Interviewer: The target is ABC-three component system middle component 6, from Coprobacillaceae: MILSNNSNPKNSLYFIGGIILTLMKKKEEYDYLELYTELRNNHNISFQLYNYVLDWLYLISAIKFDEKEGVIKCL

The starting binder is a nanobody, numbered sequentially along its chain: QVQLVESGGALVQPGGSLRLSCAASGFTLRLYFVRWYRQAPGKEREWVAGMFGIGISISYEDSVKGRFTISRDDARNTVYLQMNSLKPEDTAVYYCNVPYEGEYWGQGTQVTVSS

Modelled complex:
């Protein structure tokens, strides 16, 4: 587990995952790279952490991917 | 620095098989989004297959379903496209694509299916 970002709860897996799901309810889907860019505007996350969070959201069935269009969908 | 290199393209007979490779350097492919595209002469580049994350989210273009299989070898940092039951209409330059903090494309590998 990556805890090097020091006790800042805004960088925790669950915090970032919650933000992603909230953004996706507003737009229904996001381009894979654009979502990362939007998160980086307000949060200090690495691309590696971003992908780890997405993988977790997928495994708990909170999101799915459209591999053709390169988009992430809520549901 | 970040680089994708496709290989494995060849001339094959209809009904034959090929395995294409997309080797990544400068970053680790594991957990990342990887797609295969192809472009025939005079046509637009079209999506063929894609794989995200740990490899359990995979999809294929309808015309290749059941014939092509995307997979990866994390130890070699490489993604594969196994192409079976090849047809003349599969003739194209095949490209891999990885959106890793930006869009990255390989140089392509030529597949020719001809009797």
């Amino acid at each position: 587990m990556i805890l090097s970002n020091n006790s800042n709860p805004k960088n925790s897996l669950y915090f970032i995952g919650g933000i992603i799901l909230t953004l996706m309810k507003k737009k229904e889907e996001y381009d894979y790279l654009e979502l990362y860019t939007e998160l980086r505007n307000n949060h200090n996350i690495s691309f590696q952490l971003y992908n780890y969070v997405l993988d977790w959201l997928y495994l708990i069935s909170a999101i799915k991917f459209d591999e053709k269009e390169g988009v992430i969908k809520c549901l | 620095q970040v680089q994708l290199v496709e290989s494995g393209g060849a001339l094959v007979q209809p009904g034959g098989s090929l395995r294409l490779s997309c080797a990544a350097s400068g970053f680790t492919l594991r957990l990342y989004f990887v797609r295969w595209y192809r472009q025939a002469p005079g046509k637009e580049r079209e999506w063929v297959a894609g794989m995200f994350g740990i490899g359990i989210s995979i999809s294929y273009e309808d015309s290749v379903k059941g014939r092509f299989t995307i997979s990866r070898d994390d130890a070699r940092n490489t993604v594969y496209l196994q192409m079976n039951s090849l047809k003349p209409e599969d003739t194209a330059v095949y490209y891999c694509n990885v959106p890793y903090e930006g869009e990255y494309w390989g140089q392509g590998t030529q597949v020719t299916v001809s009797s």

Designer: Every structure and binding outcome here is a computational prediction, not a measurement.

Interviewer: The first mutant combines L31G in the binder's CDR1 with Y100F in CDR3. L31 grazes target N51, and Y100 rests against target F47. Does the pair help or hurt?

Designer: It is predicted to help, so this becomes the parent. Both positions keep their contacts. Binder R35 gains a hydrogen bond to the target's K68 backbone, while binder Y32 leaves target N51. Neither mutation can be credited alone.

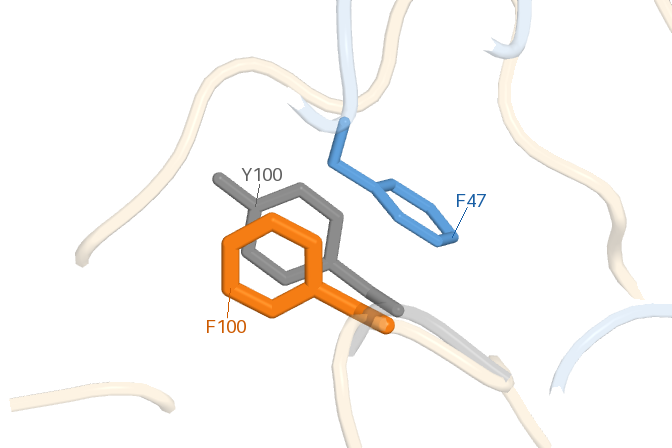
Y100F beside target F47, with the old side chain gray, the new one orange and target residues blue. Only one of the repeated predictions is pictured each time, with dashes for its possible hydrogen bonds; the text goes by what most predictions agree on, which may be fewer bonds.

Interviewer: F100L changes that same contact with target F47. Gain, loss or neutral?

Designer: Neutral, as modelled, so the parent stays. Leucine also lies against F47, suggesting that an aromatic ring is optional here.

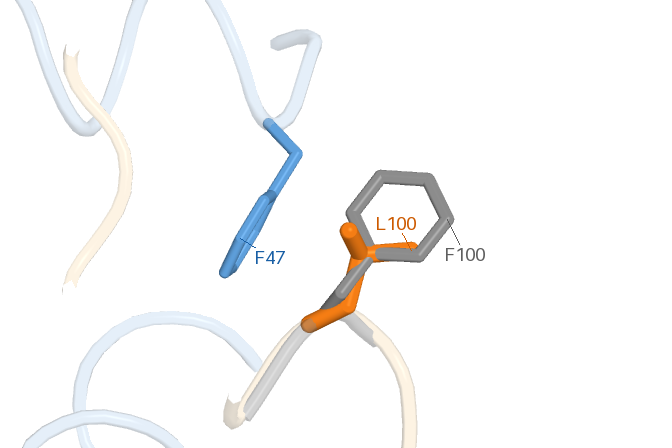
F100L beside target F47.

Interviewer: In CDR2, F52 nestles against target Y32, L54 and F65. What does F52H do to the complex's strength?

Designer: It is predicted to weaken it. Histidine keeps target Y32 and F65 but loses L54. Binder G31 gains a backbone hydrogen bond to target N51, and binder E101 leaves target F47. A smaller, more polar ring probably suits this hydrophobic patch less well.

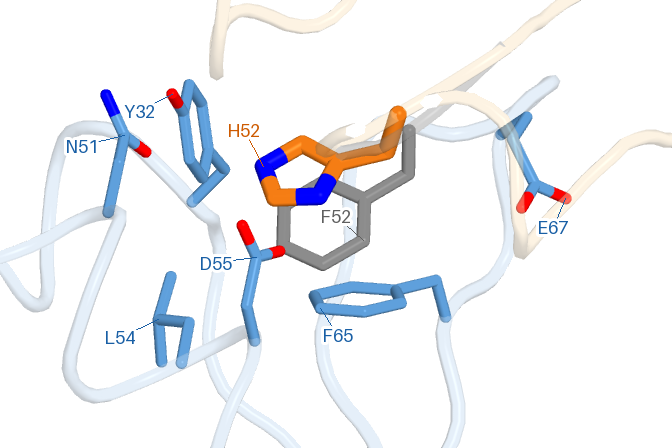
F52H with target Y32, L54 and F65.

Interviewer: Its neighbor G53 only brushes target D55. Does G53R help or hurt?

Designer: It hurts predicted binding. Arginine reaches target N51 and forms a salt bridge with D55, but binder R35 loses its hydrogen bond and binder I56 leaves target L59. Fitting a long side chain here may shift the binder.

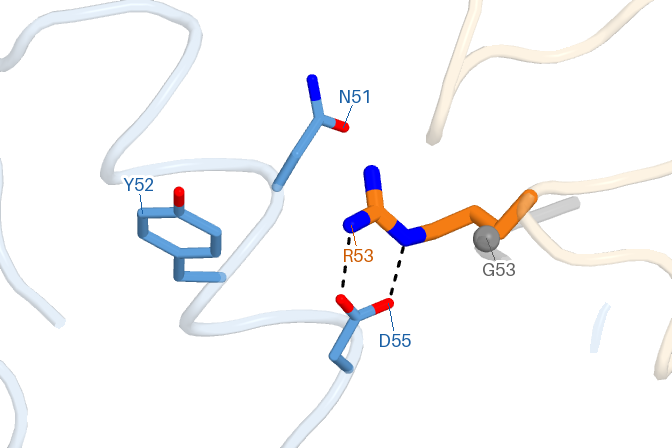
G53R with target N51 and D55.

Interviewer: Take S57K, P99R and E101Y together. In CDR2, S57 touches target Y58 and hydrogen-bonds to E67. In CDR3, P99 sits against target Y32 and L33, and E101 against F47. How would you label this mutant?

Designer: A predicted loss. K57 and R99 keep their neighbors and form salt bridges with target E67 and D31, respectively, while Y101 trades target F47 for Y36. The contacts don't explain the decline or single out a mutation.

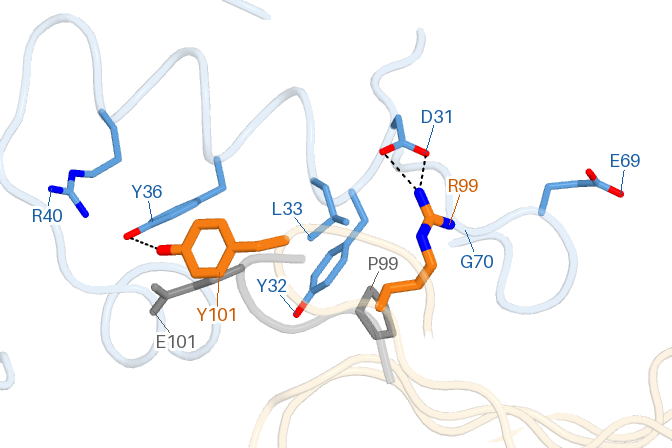
P99R and E101Y with target D31, Y32, L33 and Y36.

Interviewer: R35, in CDR1, hydrogen-bonds to the target's K68 backbone. How does R35W affect the complex?

Designer: It weakens it greatly in the prediction, leaving no reliable binding arrangement. A rigid, bulky tryptophan probably cannot reproduce arginine's flexible reach toward this acidic loop.

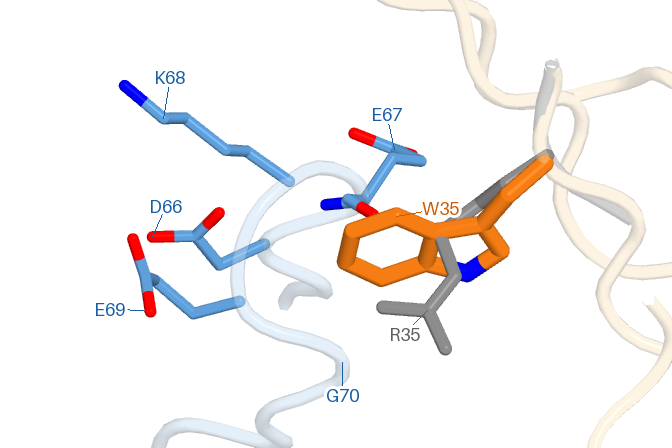
R35W laid onto the parent's pose, by the target loop from D66 to G70.

Interviewer: Back at F100, against target F47, does F100I help or hurt?

Designer: Neither, by prediction. Isoleucine keeps that contact, again suggesting that several hydrophobic shapes fit. Binder I54 and E101 gain hydrogen bonds to target D55 and Y36, while binder I56 leaves target L59. The parent stays.

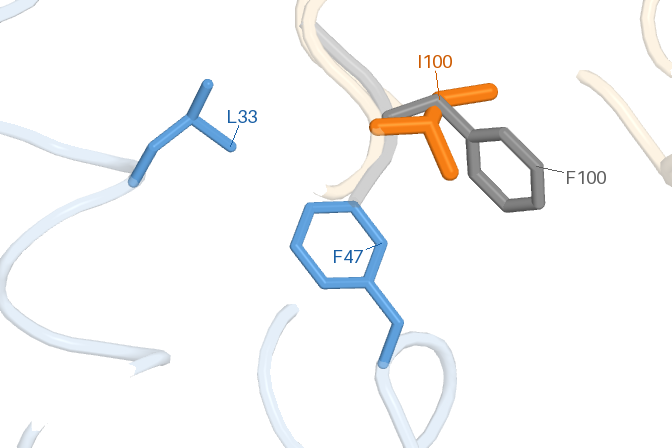
F100I with target L33 and F47.

Interviewer: Now F33Y with F52G. F33, in CDR1, contacts target Y32, E67 and G70, and F52 meets target Y32, L54 and F65. Gain, loss or neutral?

Designer: A large predicted loss, with no dependable placement of the binder. Removing the ring at 52 plausibly empties the hydrophobic patch, in keeping with F52H, but neither mutation is isolated.

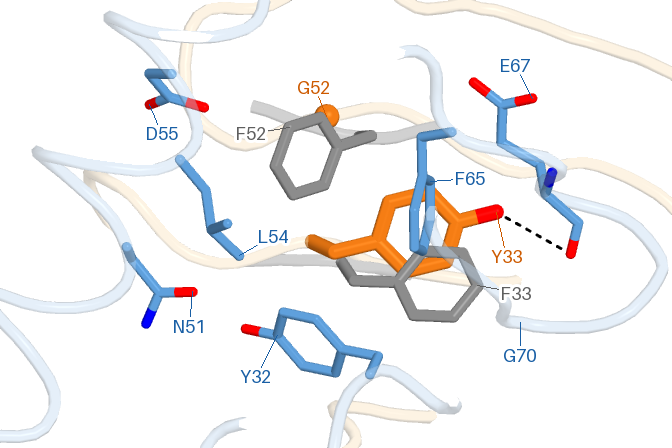
F33Y and F52G with target Y32, L54, F65, E67 and G70.

Interviewer: The binder's own Y32, in CDR1, leans on target F47, and G50, in CDR2, skims target E67. What do Y32R and G50R together do to the complex?

Designer: They sharply weaken predicted binding, and no credible pose emerges. Arginine at 50 might complement the glutamate's charge, but may lack room. Either mutation could be responsible.

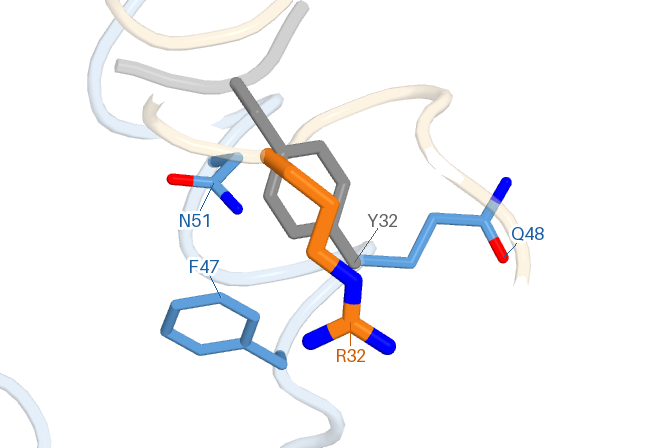
Y32R with target F47, Q48 and N51.

Interviewer: Does S57Y help or hurt, given that serine touches target Y58 and hydrogen-bonds to E67?

Designer: It is predicted to hurt badly, leaving the binder's position uncertain. Tyrosine has a hydroxyl too, but holds it much farther out, and its ring probably crowds the site.

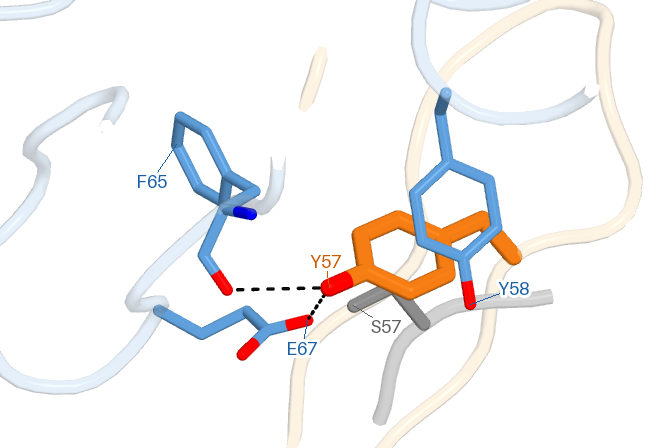
S57Y with target Y58, F65 and E67.

Interviewer: G50Y replaces the glycine near target E67, and F100K the ring against target F47. Which label fits the pair?

Designer: A large computed loss, without a trustworthy complex. Tyrosine may overfill position 50, or lysine's charge may be unwelcome against F47.

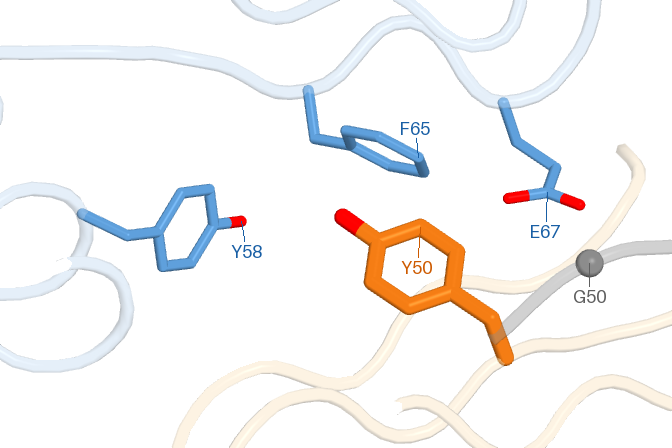
G50Y with target Y58, F65 and E67.

Interviewer: Y32W changes the binder's ring against target F47, and S59T changes a CDR2 serine that hydrogen-bonds to target E67. What happens to the complex's strength?

Designer: It falls steeply in the prediction, and no convincing pose remains. Both mutations look conservative, but both add bulk, which could be too much at either site.

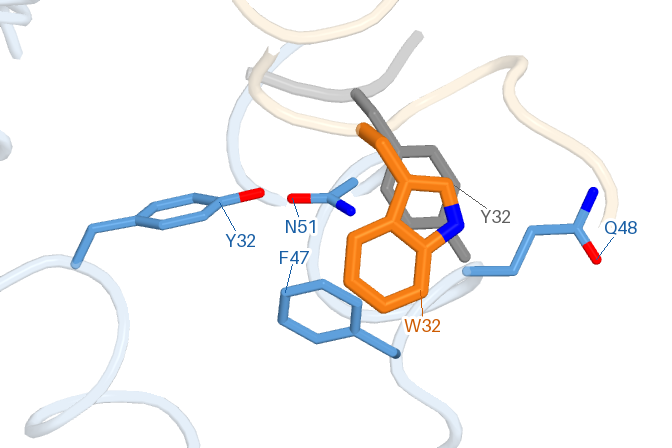
Y32W with target F47, Q48 and N51.

Interviewer: Does Y32D alone, at that contact with target F47, help or hurt?

Designer: Neither, as predicted, so the parent stays. Aspartate gives up F47 and hydrogen-bonds to target N51, perhaps an even trade.

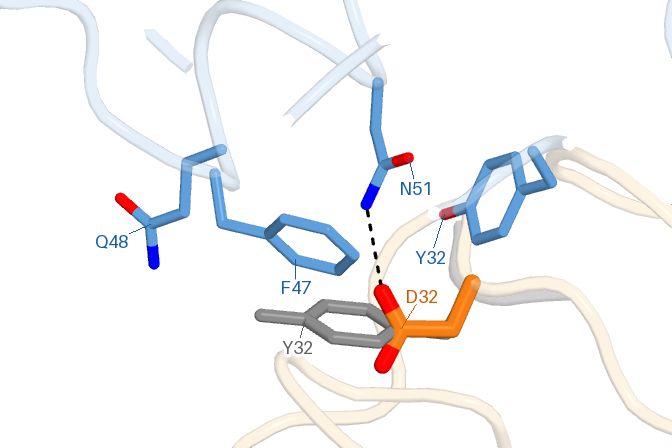
Y32D with target F47 and N51.

Interviewer: And Y32L, replacing the same tyrosine against target F47: gain, loss or neutral?

Designer: A predicted gain, and it becomes the parent. Leucine keeps the F47 contact, and binder E103 now reaches target L33. A compact hydrophobic side chain may preserve the packing while letting the binder settle more closely.

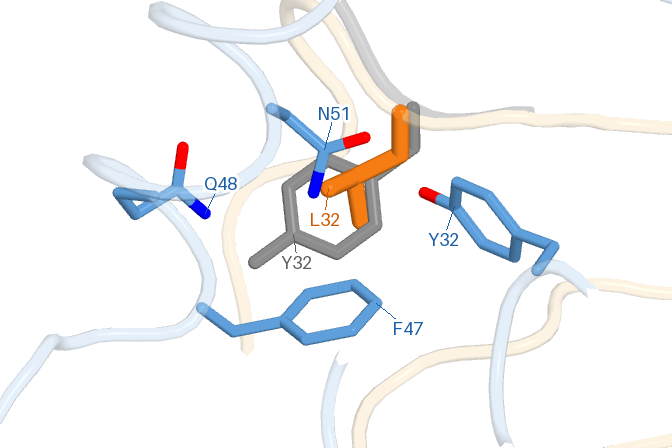
Y32L with target F47, Q48 and N51.

Interviewer: Consider G53R with S57G. G53 lies near target D55, while S57 contacts target Y58 and E67. What does this do to the complex?

Designer: It is predicted to weaken it severely, with no reliable pose. G53R is already unfavorable alone, and losing serine's hydrogen bond to E67 may compound that.

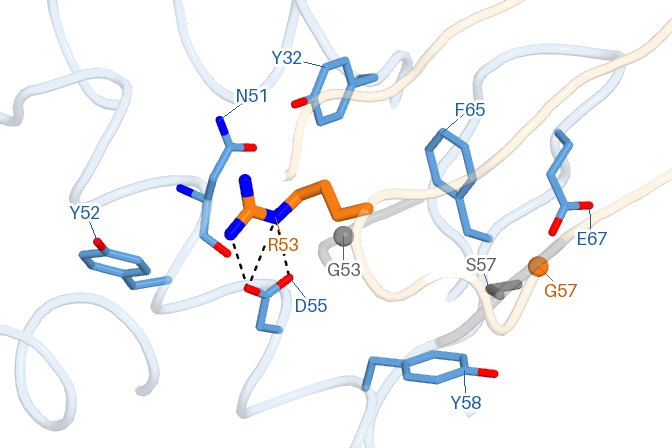
G53R and S57G with target N51, D55, Y58 and E67.

Interviewer: Do F52N, I58Y and F100L together help or hurt? In this parent, F52 contacts target L54 and F65, I58 in CDR2 grazes target E67, and F100 meets target F47.

Designer: They hurt predicted binding greatly. Binder N52 keeps only target F65, and binder L100 merely brushes target L33. Binder Y58 and G31 gain backbone hydrogen bonds to target E67 and Y32, but binder P99 loses its packing and framework W47 leaves target E67. Lost hydrophobic contact probably outweighs the additions, though the blame can't be divided.

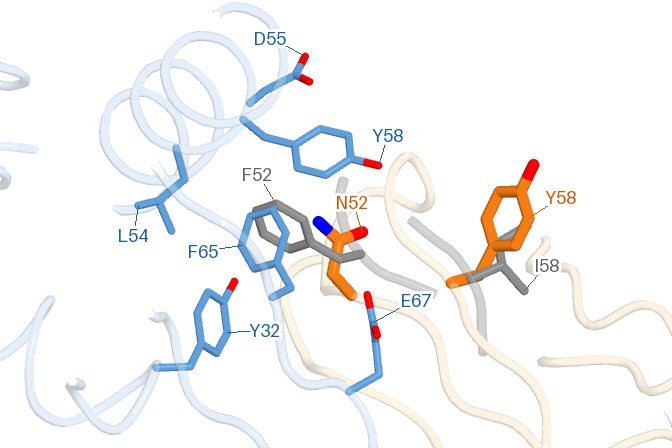
F52N and I58Y with target L54, F65 and E67.

Interviewer: How would you label F33G with S57K? F33 now lies against target Y32, F65, E67 and G70, and S57 still contacts target Y58 and E67.

Designer: A large predicted loss, with no dependable pose. Glycine probably leaves a cavity where the ring sits, and lysine may also fit poorly at 57.

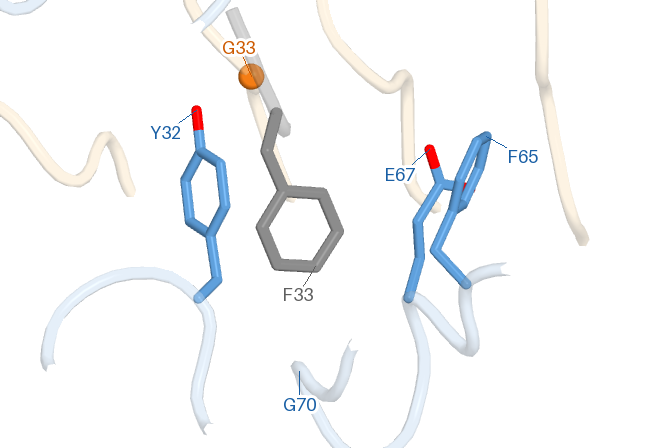
F33G with target Y32, F65, E67 and G70.

Interviewer: S57 and S59 both hydrogen-bond to target E67, and S57 also touches target Y58. What do S57W and S59N do to the complex?

Designer: They weaken it greatly, as modelled. Tryptophan stays against Y58 and hydrogen-bonds to target D55, while asparagine only rests against E67. Binder F52 regains target Y32, but binder E103 leaves target L33. Losing the serines' hydrogen bonds to E67 is a likely cause.

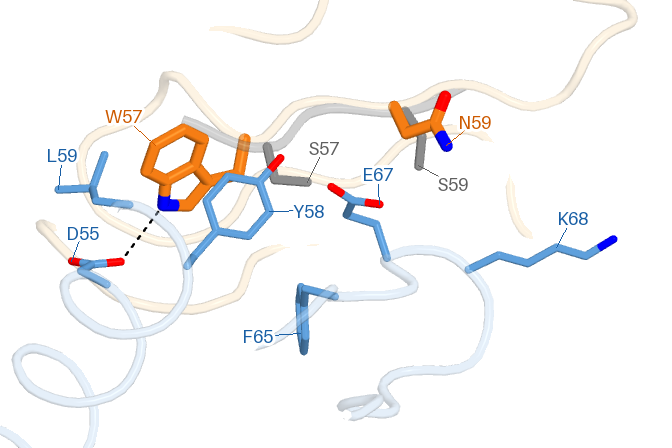
S57W and S59N with target D55, Y58 and E67.

Interviewer: Do F33Y, I54T and G102I together help or hurt? F33 contacts target Y32, F65, E67 and G70. I54 in CDR2 skims target D55, and G102 in CDR3 skims target L33.

Designer: They are predicted to help, and all are kept. Binder Y33 retains the ring's contacts and hydrogen-bonds to the backbone of target E67 and G70. Binder T54 hydrogen-bonds to target D55 through both backbone and side chain, while binder I102 remains peripheral. Binder G31 also gains a backbone hydrogen bond to target N51. The new hydroxyls plausibly satisfy nearby polar groups, though no mutation is isolated. This also points to F52G as the problem in the earlier F33Y mutant.

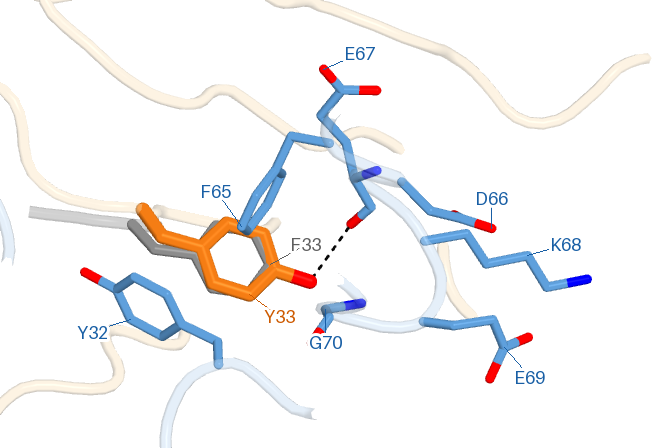
F33Y with target Y32, F65, E67 and G70.

Interviewer: Which design is best overall?

Designer: This one, carrying L31G, Y32L, F33Y, I54T, Y100F and G102I. Its predicted binding is far better than the starting design's, with moderate confidence in the interface: QVQLVESGGALVQPGGSLRLSCAASGFTLRGLYVRWYRQAPGKEREWVAGMFGTGISISYEDSVKGRFTISRDDARNTVYLQMNSLKPEDTAVYYCNVPFEIEYWGQGTQVTVSS

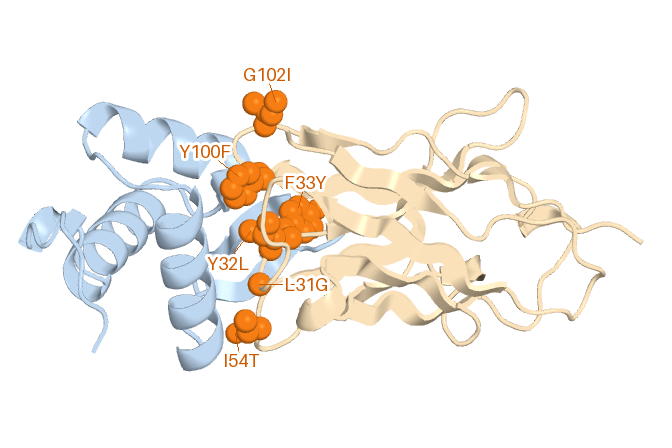
The final complex, with the target pale blue, the binder pale orange and side chains that differ from the start as orange spheres.

Interviewer: What does this target want from a binder?

Designer: The predictions favor aromatic rings at binder positions 33 and 52, covering target Y32, L54 and F65, with tyrosine at 33 also bonding to the loop backbone. Against target F47, they favor leucine at binder 32 and a hydrophobic residue at 100, where phenylalanine, leucine and isoleucine all serve. Binder P99 covers target Y32 and L33.

For the polar contacts, they favor serines at binder 57 and 59 facing target E67, and binder R35 and W47 along the E67–K68 loop. Threonine at binder 54 appears to suit target D55.

They disfavor shrinking the rings at 33 and 52, replacing the serines or R35, and putting large side chains on the glycines at 50 and 53, although much of that evidence comes from combined mutations. Added salt bridges bring no predicted gain in these mutants, so a close fit seems to matter more than extra charge.